Computational Refinement of a Nanobody Against the Elongation Factor GreA

The target was the transcription elongation factor GreA from Pseudomonadota, a protein that helps stalled RNA polymerase resume transcription. The binder was a nanobody of 122 residues, numbered here sequentially along the chain rather than by an antibody scheme. All structures and all effects on binding reported below were computed by a structure prediction model; none was measured in a laboratory.

Target sequence: MIDVTKMPNNGRVIFGATVTVLNLDSDEEQTYRIVGDDEADFKQNLISVNSPIARGLIGKEEDDVVVIKTPGGEVEFEVIKVEYL

Starting nanobody: EVQLQASGGGFVQPGGSLRLSCAASGSTSNIYGIGWFRQAPGKEREFVSAITNGRKVVSYYADSVKGRFTISRDNSKNTVYLQMNSLRAEDTATYYCAPYRPWLDDGRPLYWGQGTQVTVSS

Structure prediction before any mutation:
């Protein structure tokens, strides 16, 4: 497991990062922490690295726009903030 | 926990209409997305439609139902509706509603309520 607290925060989304995104369709911000499958708990906004949004977020930077394919179409998110907490 | 109950199924002729209801009770979850799914005998469960709760209400549809089905929400009744028009035989299935946010769930909600049967036949 990567310990993000020991890494300089360059604004890039990595495993373990805490990411605030803006859903460009709904204008709603959400904050998620990217974790492993065994740690996922969407009630606490702990999302699996294998979830659709996390797969699209890994490697992105603040201000990037990501497009997530879903069964009902594409959903766009803007990366607002990346934290290594 | 929130409990979701699907209802409103029935028999209808091709070209007909039905409106399904998904009523929420218990710990009401206005912050959840709610999705409709269906499963015909011998087929995999498939996504039908979803509606998300936020500053703006956003609706999602599978390509197979776009233009024929409309999802809506009545927050005063904690109920999501699926208006199904221009029904076809291939819409025959058991329909389920479940908590669902498309970008978080890999097409698979955490839990299901009981479904409601829709049968489209002459």
């Amino acid at each position: 497991m990567i310990d993000v607290t020991k890494m300089p925060n360059n604004g890039r989304v990595i495993f373990g990062a805490t990411v605030t995104v803006l859903n460009l369709d709904s204008d709603e911000e959400q904050t998620y922490r990217i974790v492993g499958d065994d740690e996922a708990d969407f009630k606490q906004n702990l999302i699996s690295v294998n979830s659709p949004i996390a797969r699209g977020l890994i490697g992105k930077e603040e201000d990037d726009v990501v497009v997530i394919k879903t069964p009902g179409g594409e959903v766009e998110f803007e990366v607002i903030k990346v934290e290594y907490l | 926990e929130v409990q979701l109950q699907a209802s409103g199924g029935g028999f209808v002729q091709p070209g007909g209409s039905l409106r399904l209801s998904c009523a929420a009770s218990g710990s009401t979850s206005n912050i959840y997305g709610i999705g409709w799914f269906r499963q015909a005998p011998g087929k995999e469960r498939e996504f039908v439609s979803a509606i998300t709760n936020g500053r703006k209400v956003v609706s999602y549809y599978a390509d197979s139902v776009k233009g024929r089905f409309t999802i809506s929400r009545d927050n005063s009744k904690n109920t999501v509706y699926l208006q199904m028009n221009s029904l076809r035989a291939e819409d025959t299935a058991t329909y389920y509603c479940a908590p669902y946010r498309p970008w978080l769930d890999d097409g698979r909600p955490l839990y299901w309520g009981q479904g409601t049967q829709v049968t489209v036949s002459s």

In the predicted complex, the starting design sat on a target surface built from strands, loops and a short helical stretch. Its CDR3 made the broadest contact. Trp103 packed on the target's Ile53, Val75 and Phe77, hydrogen-bonded to the target's Tyr32 and paired backbone to backbone with Ile53. Nearby, Leu104 packed on the target's Tyr32 and Ile47, Arg101 on Phe42 and Pro102 on Thr70, while Asp106 formed a salt bridge with the target's Arg55. In CDR2, Lys56 and Val58 lay against Ser26, with Val58 also touching Asp25. The framework contributed Phe47 and Tyr60, near Pro71, Gly72 and Val75, and a salt bridge from Glu1 to Lys43. This design served as the first baseline.

Candidate 1. Binding to the target under asparagine 53 to histidine, aspartate 106 to tyrosine and leucine 110 to phenylalanine was predicted to be preserved, and the baseline stayed as it was. In CDR3, Asp106 had held a salt bridge with the target's Arg55. Tyr106 gave that up, but its side chain hydrogen-bonded to the backbone of Asn50 and it packed on Pro52. Phe110 gained packing on Phe42, which Leu110 had lacked, while residue 53 in CDR2 remained at the margin of the interface. The new aromatic contacts may have offset the lost charge pair.

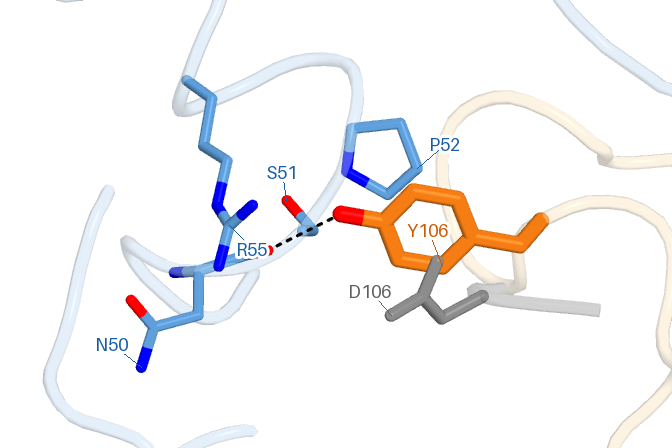
Close-up of aspartate 106 to tyrosine near the target's Asn50, Ser51, Pro52 and Arg55, with the old side chain in gray, the new one in orange and the target's residues in blue. The close-ups each come from a single predicted structure, whose polar contacts are dashed; the discussion ignores those that don't recur across predictions.

Candidate 2. The likely effect of arginine 55 to leucine together with arginine 101 to aspartate was that binding became much weaker, and the baseline was kept. The binder's Arg55, in CDR2, had lain loosely beside the target's Ser26, Asp27 and Glu28, and Arg101, in CDR3, had packed on Phe42. The model no longer placed the binder reliably, so no new contacts can be described. A short, charged aspartate was probably a poor partner for the ring of Phe42, although the pair of mutations cannot be separated.

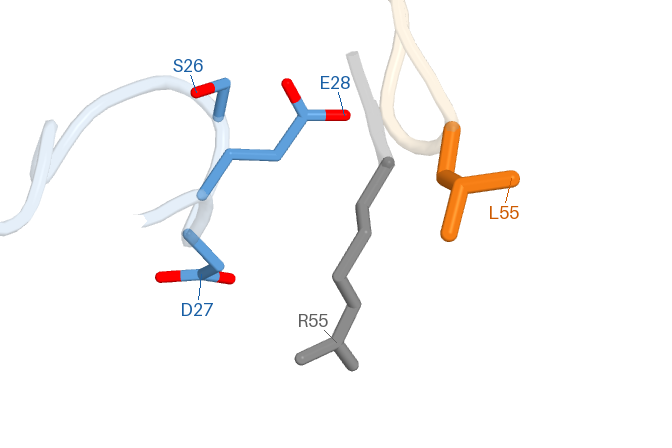
Close-up of arginine 55 to leucine near the target's Ser26, Asp27 and Glu28.

Candidate 3. Introduced into the binder, serine 29 to phenylalanine and aspartate 106 to histidine gave a predicted affinity that was improved, and this candidate became the new baseline. Residue 29, in CDR1, made no steady contact before or after. His106 exchanged the salt bridge with the target's Arg55 for packing on Pro52. Elsewhere, Tyr60 gained a hydrogen bond to Asp25, and Tyr100 gained hydrogen bonds to Thr70 and the backbone of Gly72, whereas Trp103 lost its bond to the target's Tyr32. With gains and losses so mixed, the contacts do not settle the cause.

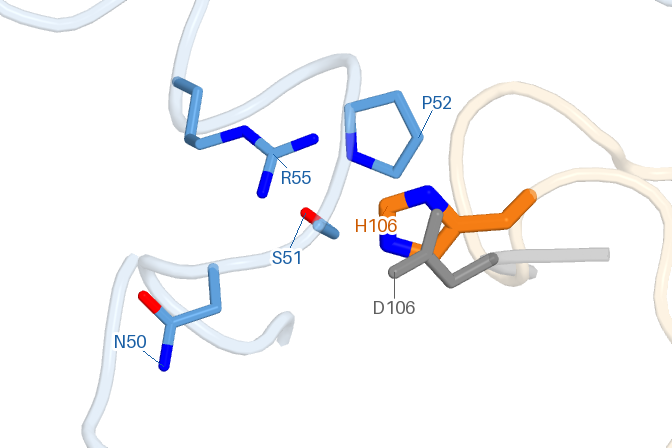
Close-up of aspartate 106 to histidine near the target's Asn50, Ser51, Pro52 and Arg55.

Candidate 4. The variant carrying tyrosine 32 to methionine and leucine 104 to isoleucine was set against the baseline, and its predicted binding was found to be indistinguishable; the baseline was unchanged. Tyr32, in CDR1, had made no steady contact, and Met32 only grazed Phe42. Ile104 kept the packing of Leu104 on the target's Tyr32 and Ile47 but not on Phe42. The hydrogen bonds of Tyr100 were lost, while Val58 and Tyr60 regained packing on Ser26 and Val75. Isoleucine is close to leucine in size and polarity, which plausibly explains the tolerance at 104.

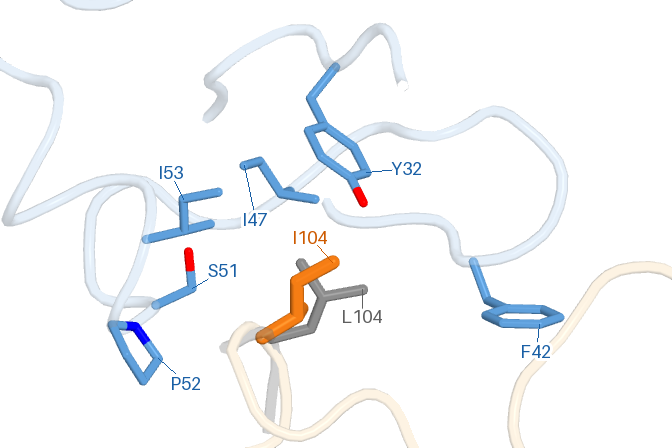
Close-up of leucine 104 to isoleucine among the target's Tyr32, Phe42, Ile47, Ser51, Pro52 and Ile53.

Candidate 5. Introducing tyrosine 32 to glutamine and arginine 101 to methionine into the binder was predicted to keep its affinity for the target, and the baseline again stood. Gln32 did no more than brush Gln30. Met101 still packed on Phe42, as Arg101 had, probably because its long, apolar side chain suits an aromatic surface. Lys56 gained a salt bridge with Asp27, but Tyr60 lost its hydrogen bond to Asp25 and Tyr100 lost those to Thr70 and Gly72.

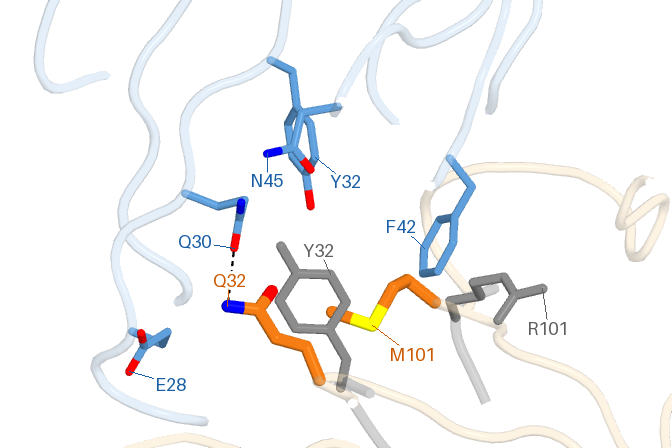
Close-up of tyrosine 32 to glutamine and arginine 101 to methionine near the target's Glu28, Gln30, Tyr32, Phe42 and Asn45.

Candidate 6. The predicted consequence of lysine 56 to threonine and histidine 106 to asparagine was weakened binding, and neither mutation was carried forward. The modelled contacts hardly registered the change: Thr56 kept the backbone pairing with Ser26 and the packing on it, and Asn106 still lay against Pro52. One possible reason is that threonine removed a positive charge from the neighborhood of the target's Asp25 and Asp27.

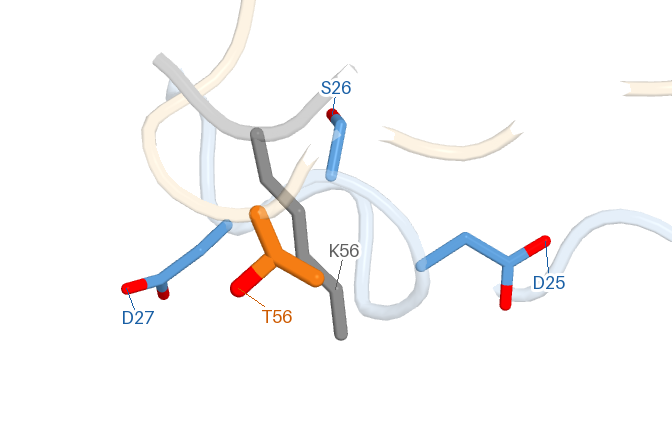
Close-up of lysine 56 to threonine near the target's Asp25, Ser26 and Asp27.

Candidate 7. Binding to the target under arginine 101 to proline and histidine 106 to glutamate was predicted to be severely impaired, and the baseline was retained. Before the change, Arg101 had packed on Phe42 and His106 on Pro52; afterwards the model gave no dependable placement. Proline's rigidity may have disturbed this part of CDR3, but the contribution of Glu106 could not be told apart.

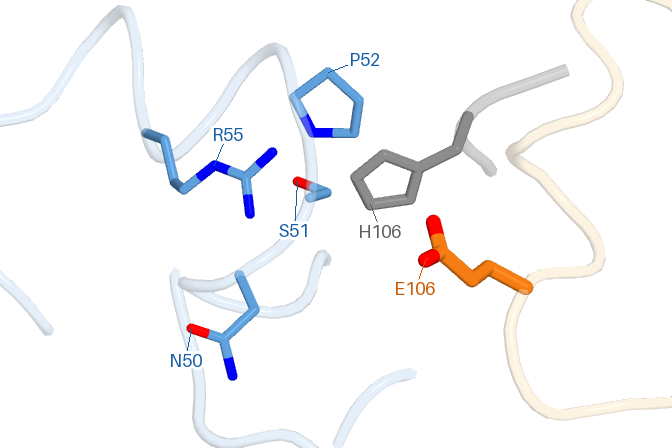
Close-up of histidine 106 to glutamate, with the variant laid onto the earlier design's pose, near the target's Asn50, Ser51, Pro52 and Arg55.

Candidate 8. The likely effect of arginine 55 to tyrosine, arginine 101 to valine and leucine 104 to isoleucine was that binding became stronger, and all three mutations entered the new baseline. The side chain of the binder's Arg55 had hydrogen-bonded to the backbone of Asp27; Tyr55 instead packed on Glu28 and bonded to it through its own backbone. Val101 lost steady contact with Phe42, but Ile104 held the target's Tyr32, Phe42 and Ile47. The binder's Tyr32 now packed on Phe42, and Lys56 formed a salt bridge with Asp27. The aromatic bulk of Tyr55 may have helped, though the three mutations share the credit.

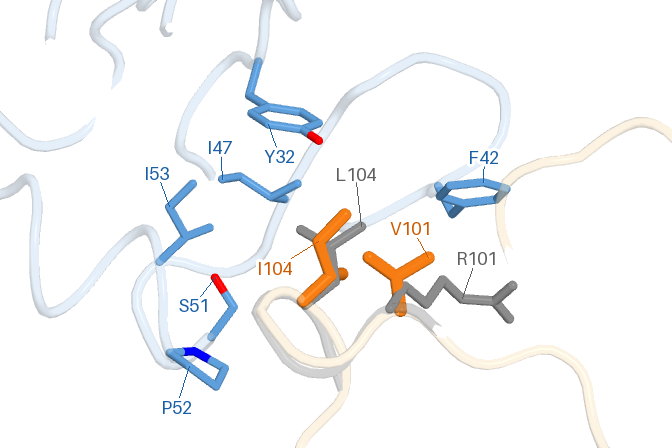
Close-up of leucine 104 to isoleucine and arginine 101 to valine near the target's Tyr32, Phe42, Ile47, Ser51, Pro52 and Ile53.

Candidate 9. Introduced into the binder, lysine 56 to tyrosine and histidine 106 to leucine gave a predicted affinity that was compromised, so the baseline remained. Tyr56 packed on Ser26 and Glu28 and made a backbone hydrogen bond to Glu28, but the salt bridge from Lys56 to Asp27 was gone. His106 had used its side chain to bond the backbone of Asn50; Leu106 could only pack, on Ser51 and Pro52. The loss of positive charge beside Asp27 is a plausible cause.

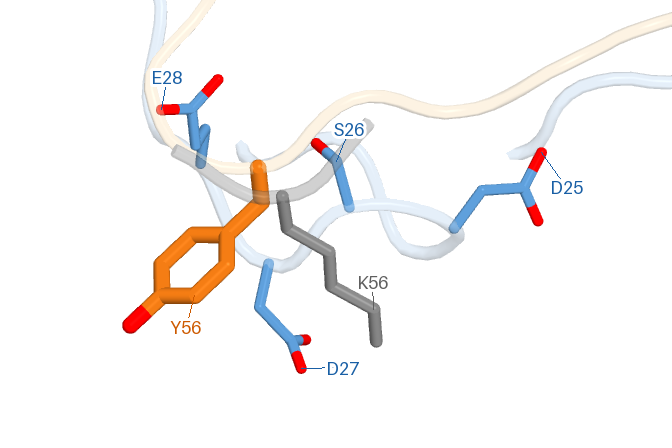
Close-up of lysine 56 to tyrosine near the target's Asp25, Ser26, Asp27 and Glu28.

Candidate 10. The variant with glycine 54 to alanine, valine 58 to isoleucine and isoleucine 104 to methionine was set against the baseline, and its predicted binding was found to be inferior; nothing was carried forward. Met104 preserved the packing on the target's Tyr32, Phe42 and Ile47. The changes lay in CDR2: Ala54 lost the slight contact of Gly54 with Glu28, Ile58 kept Ser26 but lost Asp25, and the neighboring Tyr55 lost its backbone hydrogen bond to Glu28. That last loss may have contributed.

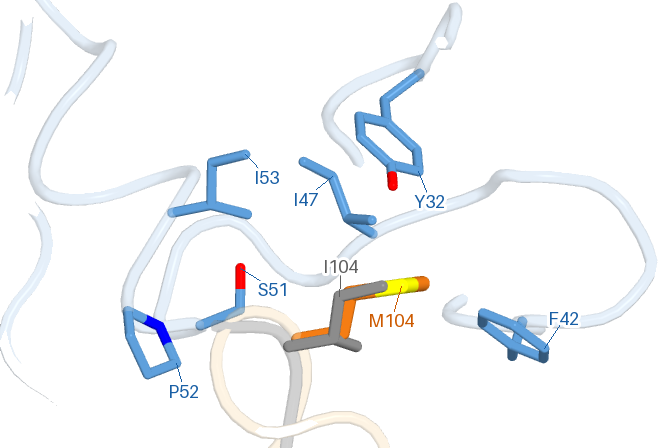
Close-up of isoleucine 104 to methionine near the target's Tyr32, Phe42, Ile47, Ser51, Pro52 and Ile53.

Candidate 11. Introducing tyrosine 100 to arginine and isoleucine 104 to threonine into the binder was predicted to lower its affinity for the target sharply, and the baseline was kept. Tyr100 had made only slight contact with Pro71, whereas Ile104 had packed on the target's Tyr32, Phe42 and Ile47. The variant's position on the target could not be modelled with confidence. The more polar threonine was probably less suited to these largely apolar neighbors, but the effect of Arg100 was not isolated.

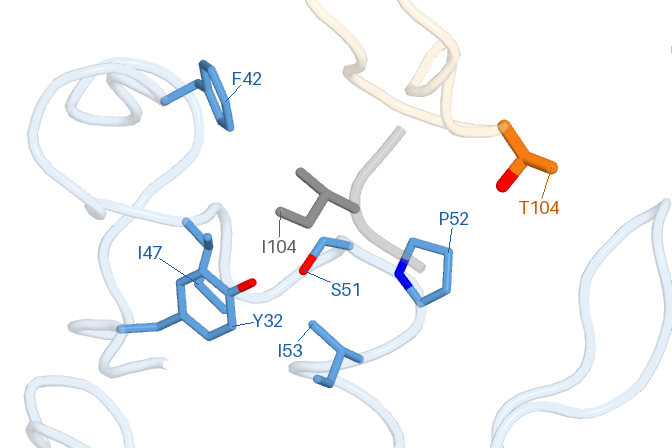
Close-up of isoleucine 104 to threonine, with the variant laid onto the earlier design's pose, near the target's Tyr32, Phe42, Ile47, Ser51, Pro52 and Ile53.

Candidate 12. The predicted consequence of tyrosine 32 to glutamate and tyrosine 100 to phenylalanine was severely weakened binding, and the baseline did not change. The binder's Tyr32 had packed on Phe42, and Tyr100 had rested lightly near Pro71. No trustworthy arrangement emerged for the variant. A negative charge at position 32 would be expected to suit the ring of Phe42 poorly, yet Phe100 may also have played a part.

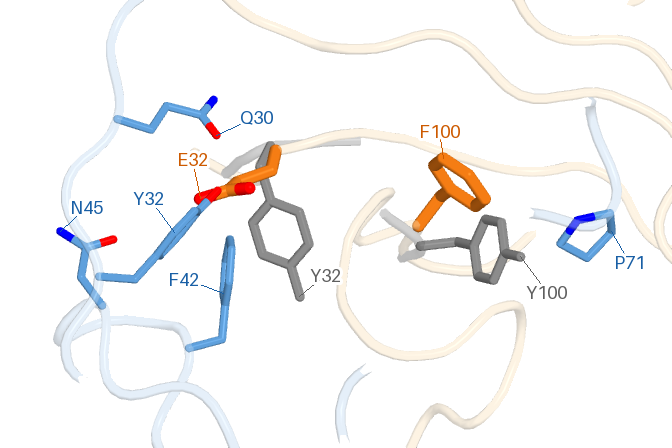
Close-up of tyrosine 32 to glutamate and tyrosine 100 to phenylalanine, with the variant laid onto the earlier design's pose, near the target's Gln30, Tyr32, Phe42, Asn45 and Pro71.

Candidate 13. Binding to the target under glycine 54 to tyrosine and tryptophan 103 to isoleucine was predicted to be severely impaired, and the baseline stood. Gly54 had made only marginal contact with Glu28. Trp103, by contrast, had packed on Ile53, Val75 and Phe77, besides its hydrogen bonds to the target's Tyr32 and the backbone of Ile53. The model lost its hold on the complex, perhaps because isoleucine is smaller and lacks an aromatic ring.

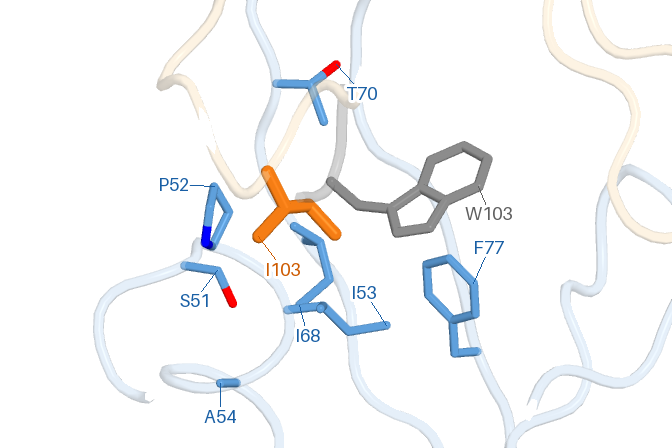
Close-up of tryptophan 103 to isoleucine, with the variant laid onto the earlier design's pose, near the target's Ser51, Pro52, Ile53, Ala54, Ile68, Thr70 and Phe77.

Candidate 14. The likely effect of tyrosine 100 to phenylalanine and tryptophan 103 to phenylalanine was that binding became much weaker, and the baseline was left in place. Phe103 retained an aromatic ring at the position that had covered Ile53, Val75 and Phe77, but a smaller one than tryptophan's. That reduction in size may explain the uncertain placement, with the reservation that Tyr100 was altered as well.

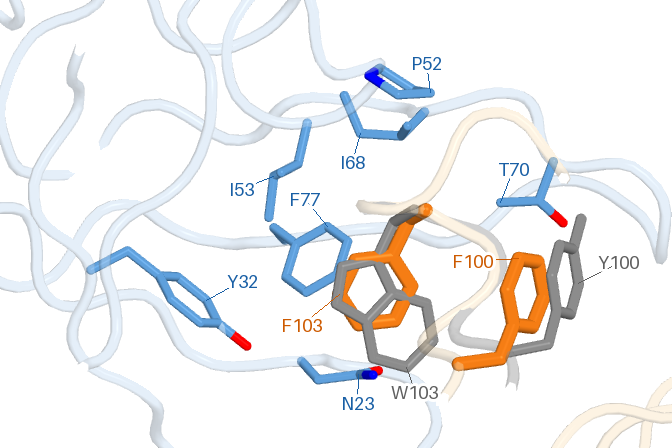
Close-up of tryptophan 103 to phenylalanine and tyrosine 100 to phenylalanine near the target's Asn23, Tyr32, Pro52, Ile53, Ile68, Thr70 and Phe77.

Candidate 15. Introduced into the binder, glycine 54 to leucine and tryptophan 103 to isoleucine gave a predicted affinity that was severely compromised, and the baseline persisted. Isoleucine at 103 was here paired with a different residue at 54, and again the modelled complex was unreliable. The smaller, non-aromatic side chain remains a reasonable explanation, but Gly54 was replaced both times, so position 103 was never tested alone.

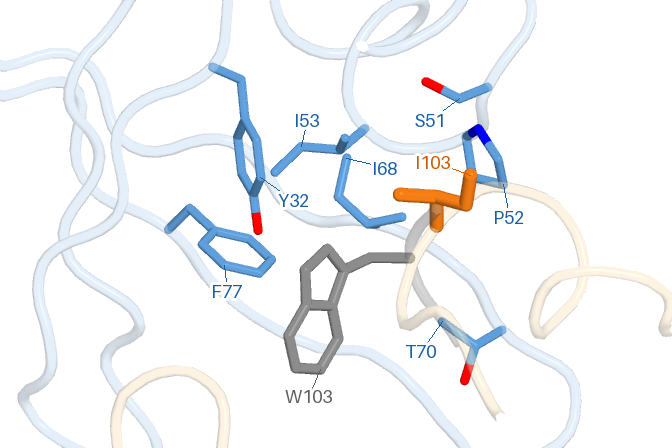
Close-up of tryptophan 103 to isoleucine, with the variant laid onto the earlier design's pose, near the target's Tyr32, Ser51, Pro52, Ile53, Ile68, Thr70 and Phe77.

Candidate 16. The variant bearing glycine 54 to asparagine and valine 58 to leucine was set against the baseline, and its predicted binding was found to be indistinguishable; the baseline was not replaced. Asn54 turned the faint contact with Glu28 into a hydrogen bond with packing, and Leu58 kept the contacts of Val58 with Asp25 and Ser26. Tyr60, however, lost its hydrogen bond to Asp25, which may have balanced the gain.

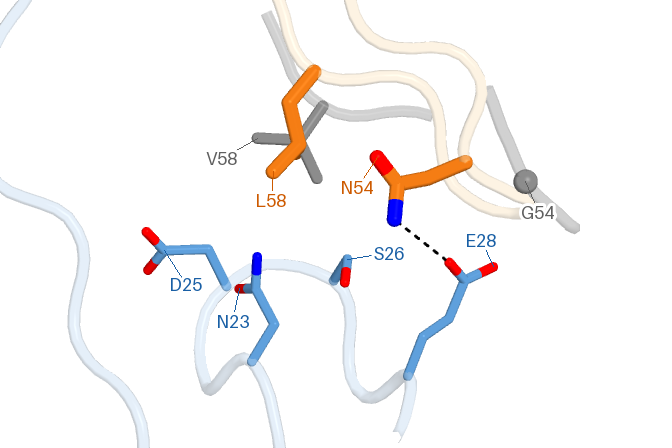
Close-up of valine 58 to leucine and glycine 54 to asparagine near the target's Asn23, Asp25, Ser26 and Glu28.

Candidate 17. Introducing lysine 56 to arginine and histidine 106 to glutamate into the binder was predicted to raise its affinity for the target, and both mutations passed into the new baseline. Arg56 kept the salt bridge with Asp27 and the packing on Ser26, and its side chain added a hydrogen bond to the backbone of Ser26. Glu106 replaced the contacts of His106 with Asn50 and Ser51 by packing on Pro52 and a salt bridge with the target's Arg55. Tyr32 also gained a hydrogen bond to Glu28. Opposite charges now met at both mutated positions, which may underlie the gain, though neither mutation was isolated.

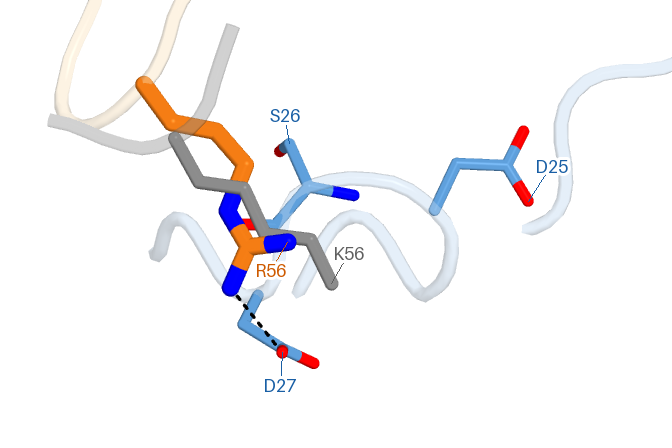
Close-up of lysine 56 to arginine near the target's Asp25, Ser26 and Asp27.

Candidate 18. The predicted consequence of tyrosine 32 to tryptophan, glycine 54 to threonine and arginine 56 to threonine was severely weakened binding, and the baseline was retained. Trp32 packed on Phe42 and Lys43 but lost the hydrogen bond of Tyr32 to Glu28. Thr54 gained a bond to Glu28, and Thr56 reached the same residue through its backbone while still packing on Ser26. The salt bridge from Arg56 to Asp27 disappeared, and this loss of charge pairing is a likely contributor.

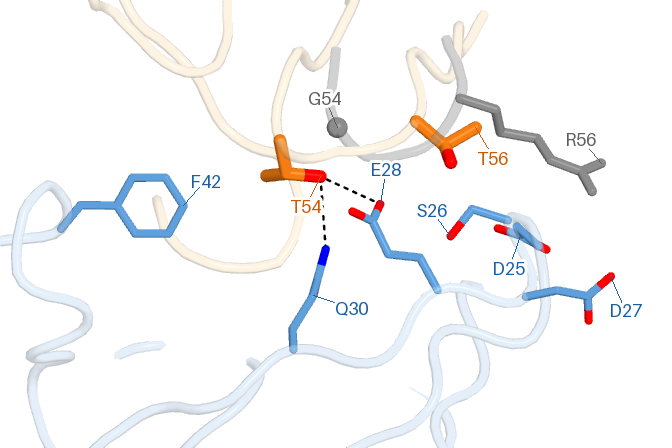
Close-up of arginine 56 to threonine and glycine 54 to threonine near the target's Asp25, Ser26, Asp27, Glu28, Gln30 and Phe42.

Candidate 19. Binding to the target under glycine 54 to threonine, isoleucine 104 to aspartate and arginine 108 to serine was predicted to be severely impaired, and the baseline was unchanged. Ile104 had packed on the target's Tyr32, Phe42 and Ile47, while Arg108 had made no steady contact. The variant could not be positioned with confidence. A charged aspartate among largely apolar neighbors is the most plausible reason, although three mutations arrived together.

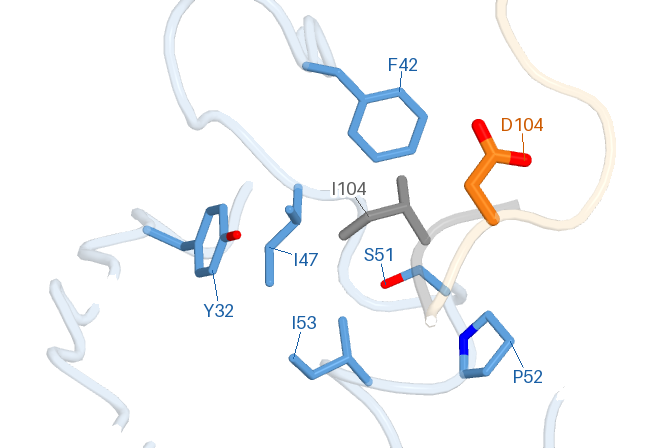
Close-up of isoleucine 104 to aspartate near the target's Tyr32, Phe42, Ile47, Ser51, Pro52 and Ile53.

The best design overall was therefore candidate 17, whose predicted binding was far stronger than that of the starting nanobody. It differed from the start by phenylalanine at 29, tyrosine at 55, arginine at 56, valine at 101, isoleucine at 104 and glutamate at 106.

Final nanobody: EVQLQASGGGFVQPGGSLRLSCAASGSTFNIYGIGWFRQAPGKEREFVSAITNGYRVVSYYADSVKGRFTISRDNSKNTVYLQMNSLRAEDTATYYCAPYVPWIDEGRPLYWGQGTQVTVSS

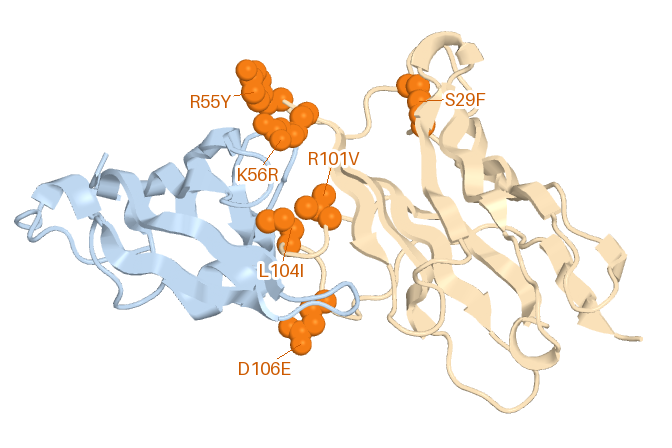
The whole final complex, with the target in pale blue, the binder in pale orange and the side chains that differ from the start as orange spheres.

Taken together, the predictions favored a binder with an apolar, aromatic center in CDR3 and charged contacts around it. Position 103 appeared to need tryptophan, which covered Ile53 and Phe77; isoleucine and phenylalanine both accompanied large losses, always alongside another mutation. Position 104 favored isoleucine or leucine against the target's Tyr32, Phe42 and Ile47. Methionine kept those contacts in a weaker combination, and threonine and aspartate appeared only in failures.

At position 56, the predictions favored a long, positively charged side chain facing Asp27, with arginine in the best design; every combination that placed threonine or tyrosine there was weaker. Position 55 favored tyrosine over arginine within a group of changes, and leucine there fared badly in another. Position 106 gave no simple rule. Glutamate paired with the target's Arg55 in the best design but also occurred in a failed combination, and histidine had earlier improved on aspartate despite losing that salt bridge.

Near Phe42, position 101 accepted methionine and valine, while aspartate and proline are best avoided. Position 32 tolerated methionine and glutamine in an early baseline, but glutamate and tryptophan came with large losses later. Glycine is the cautious choice at 54, where only asparagine held its ground, and tyrosine at 100, where no combination containing a replacement succeeded. Because the mutations were always tested in groups, these preferences remain predictions to be examined one position at a time.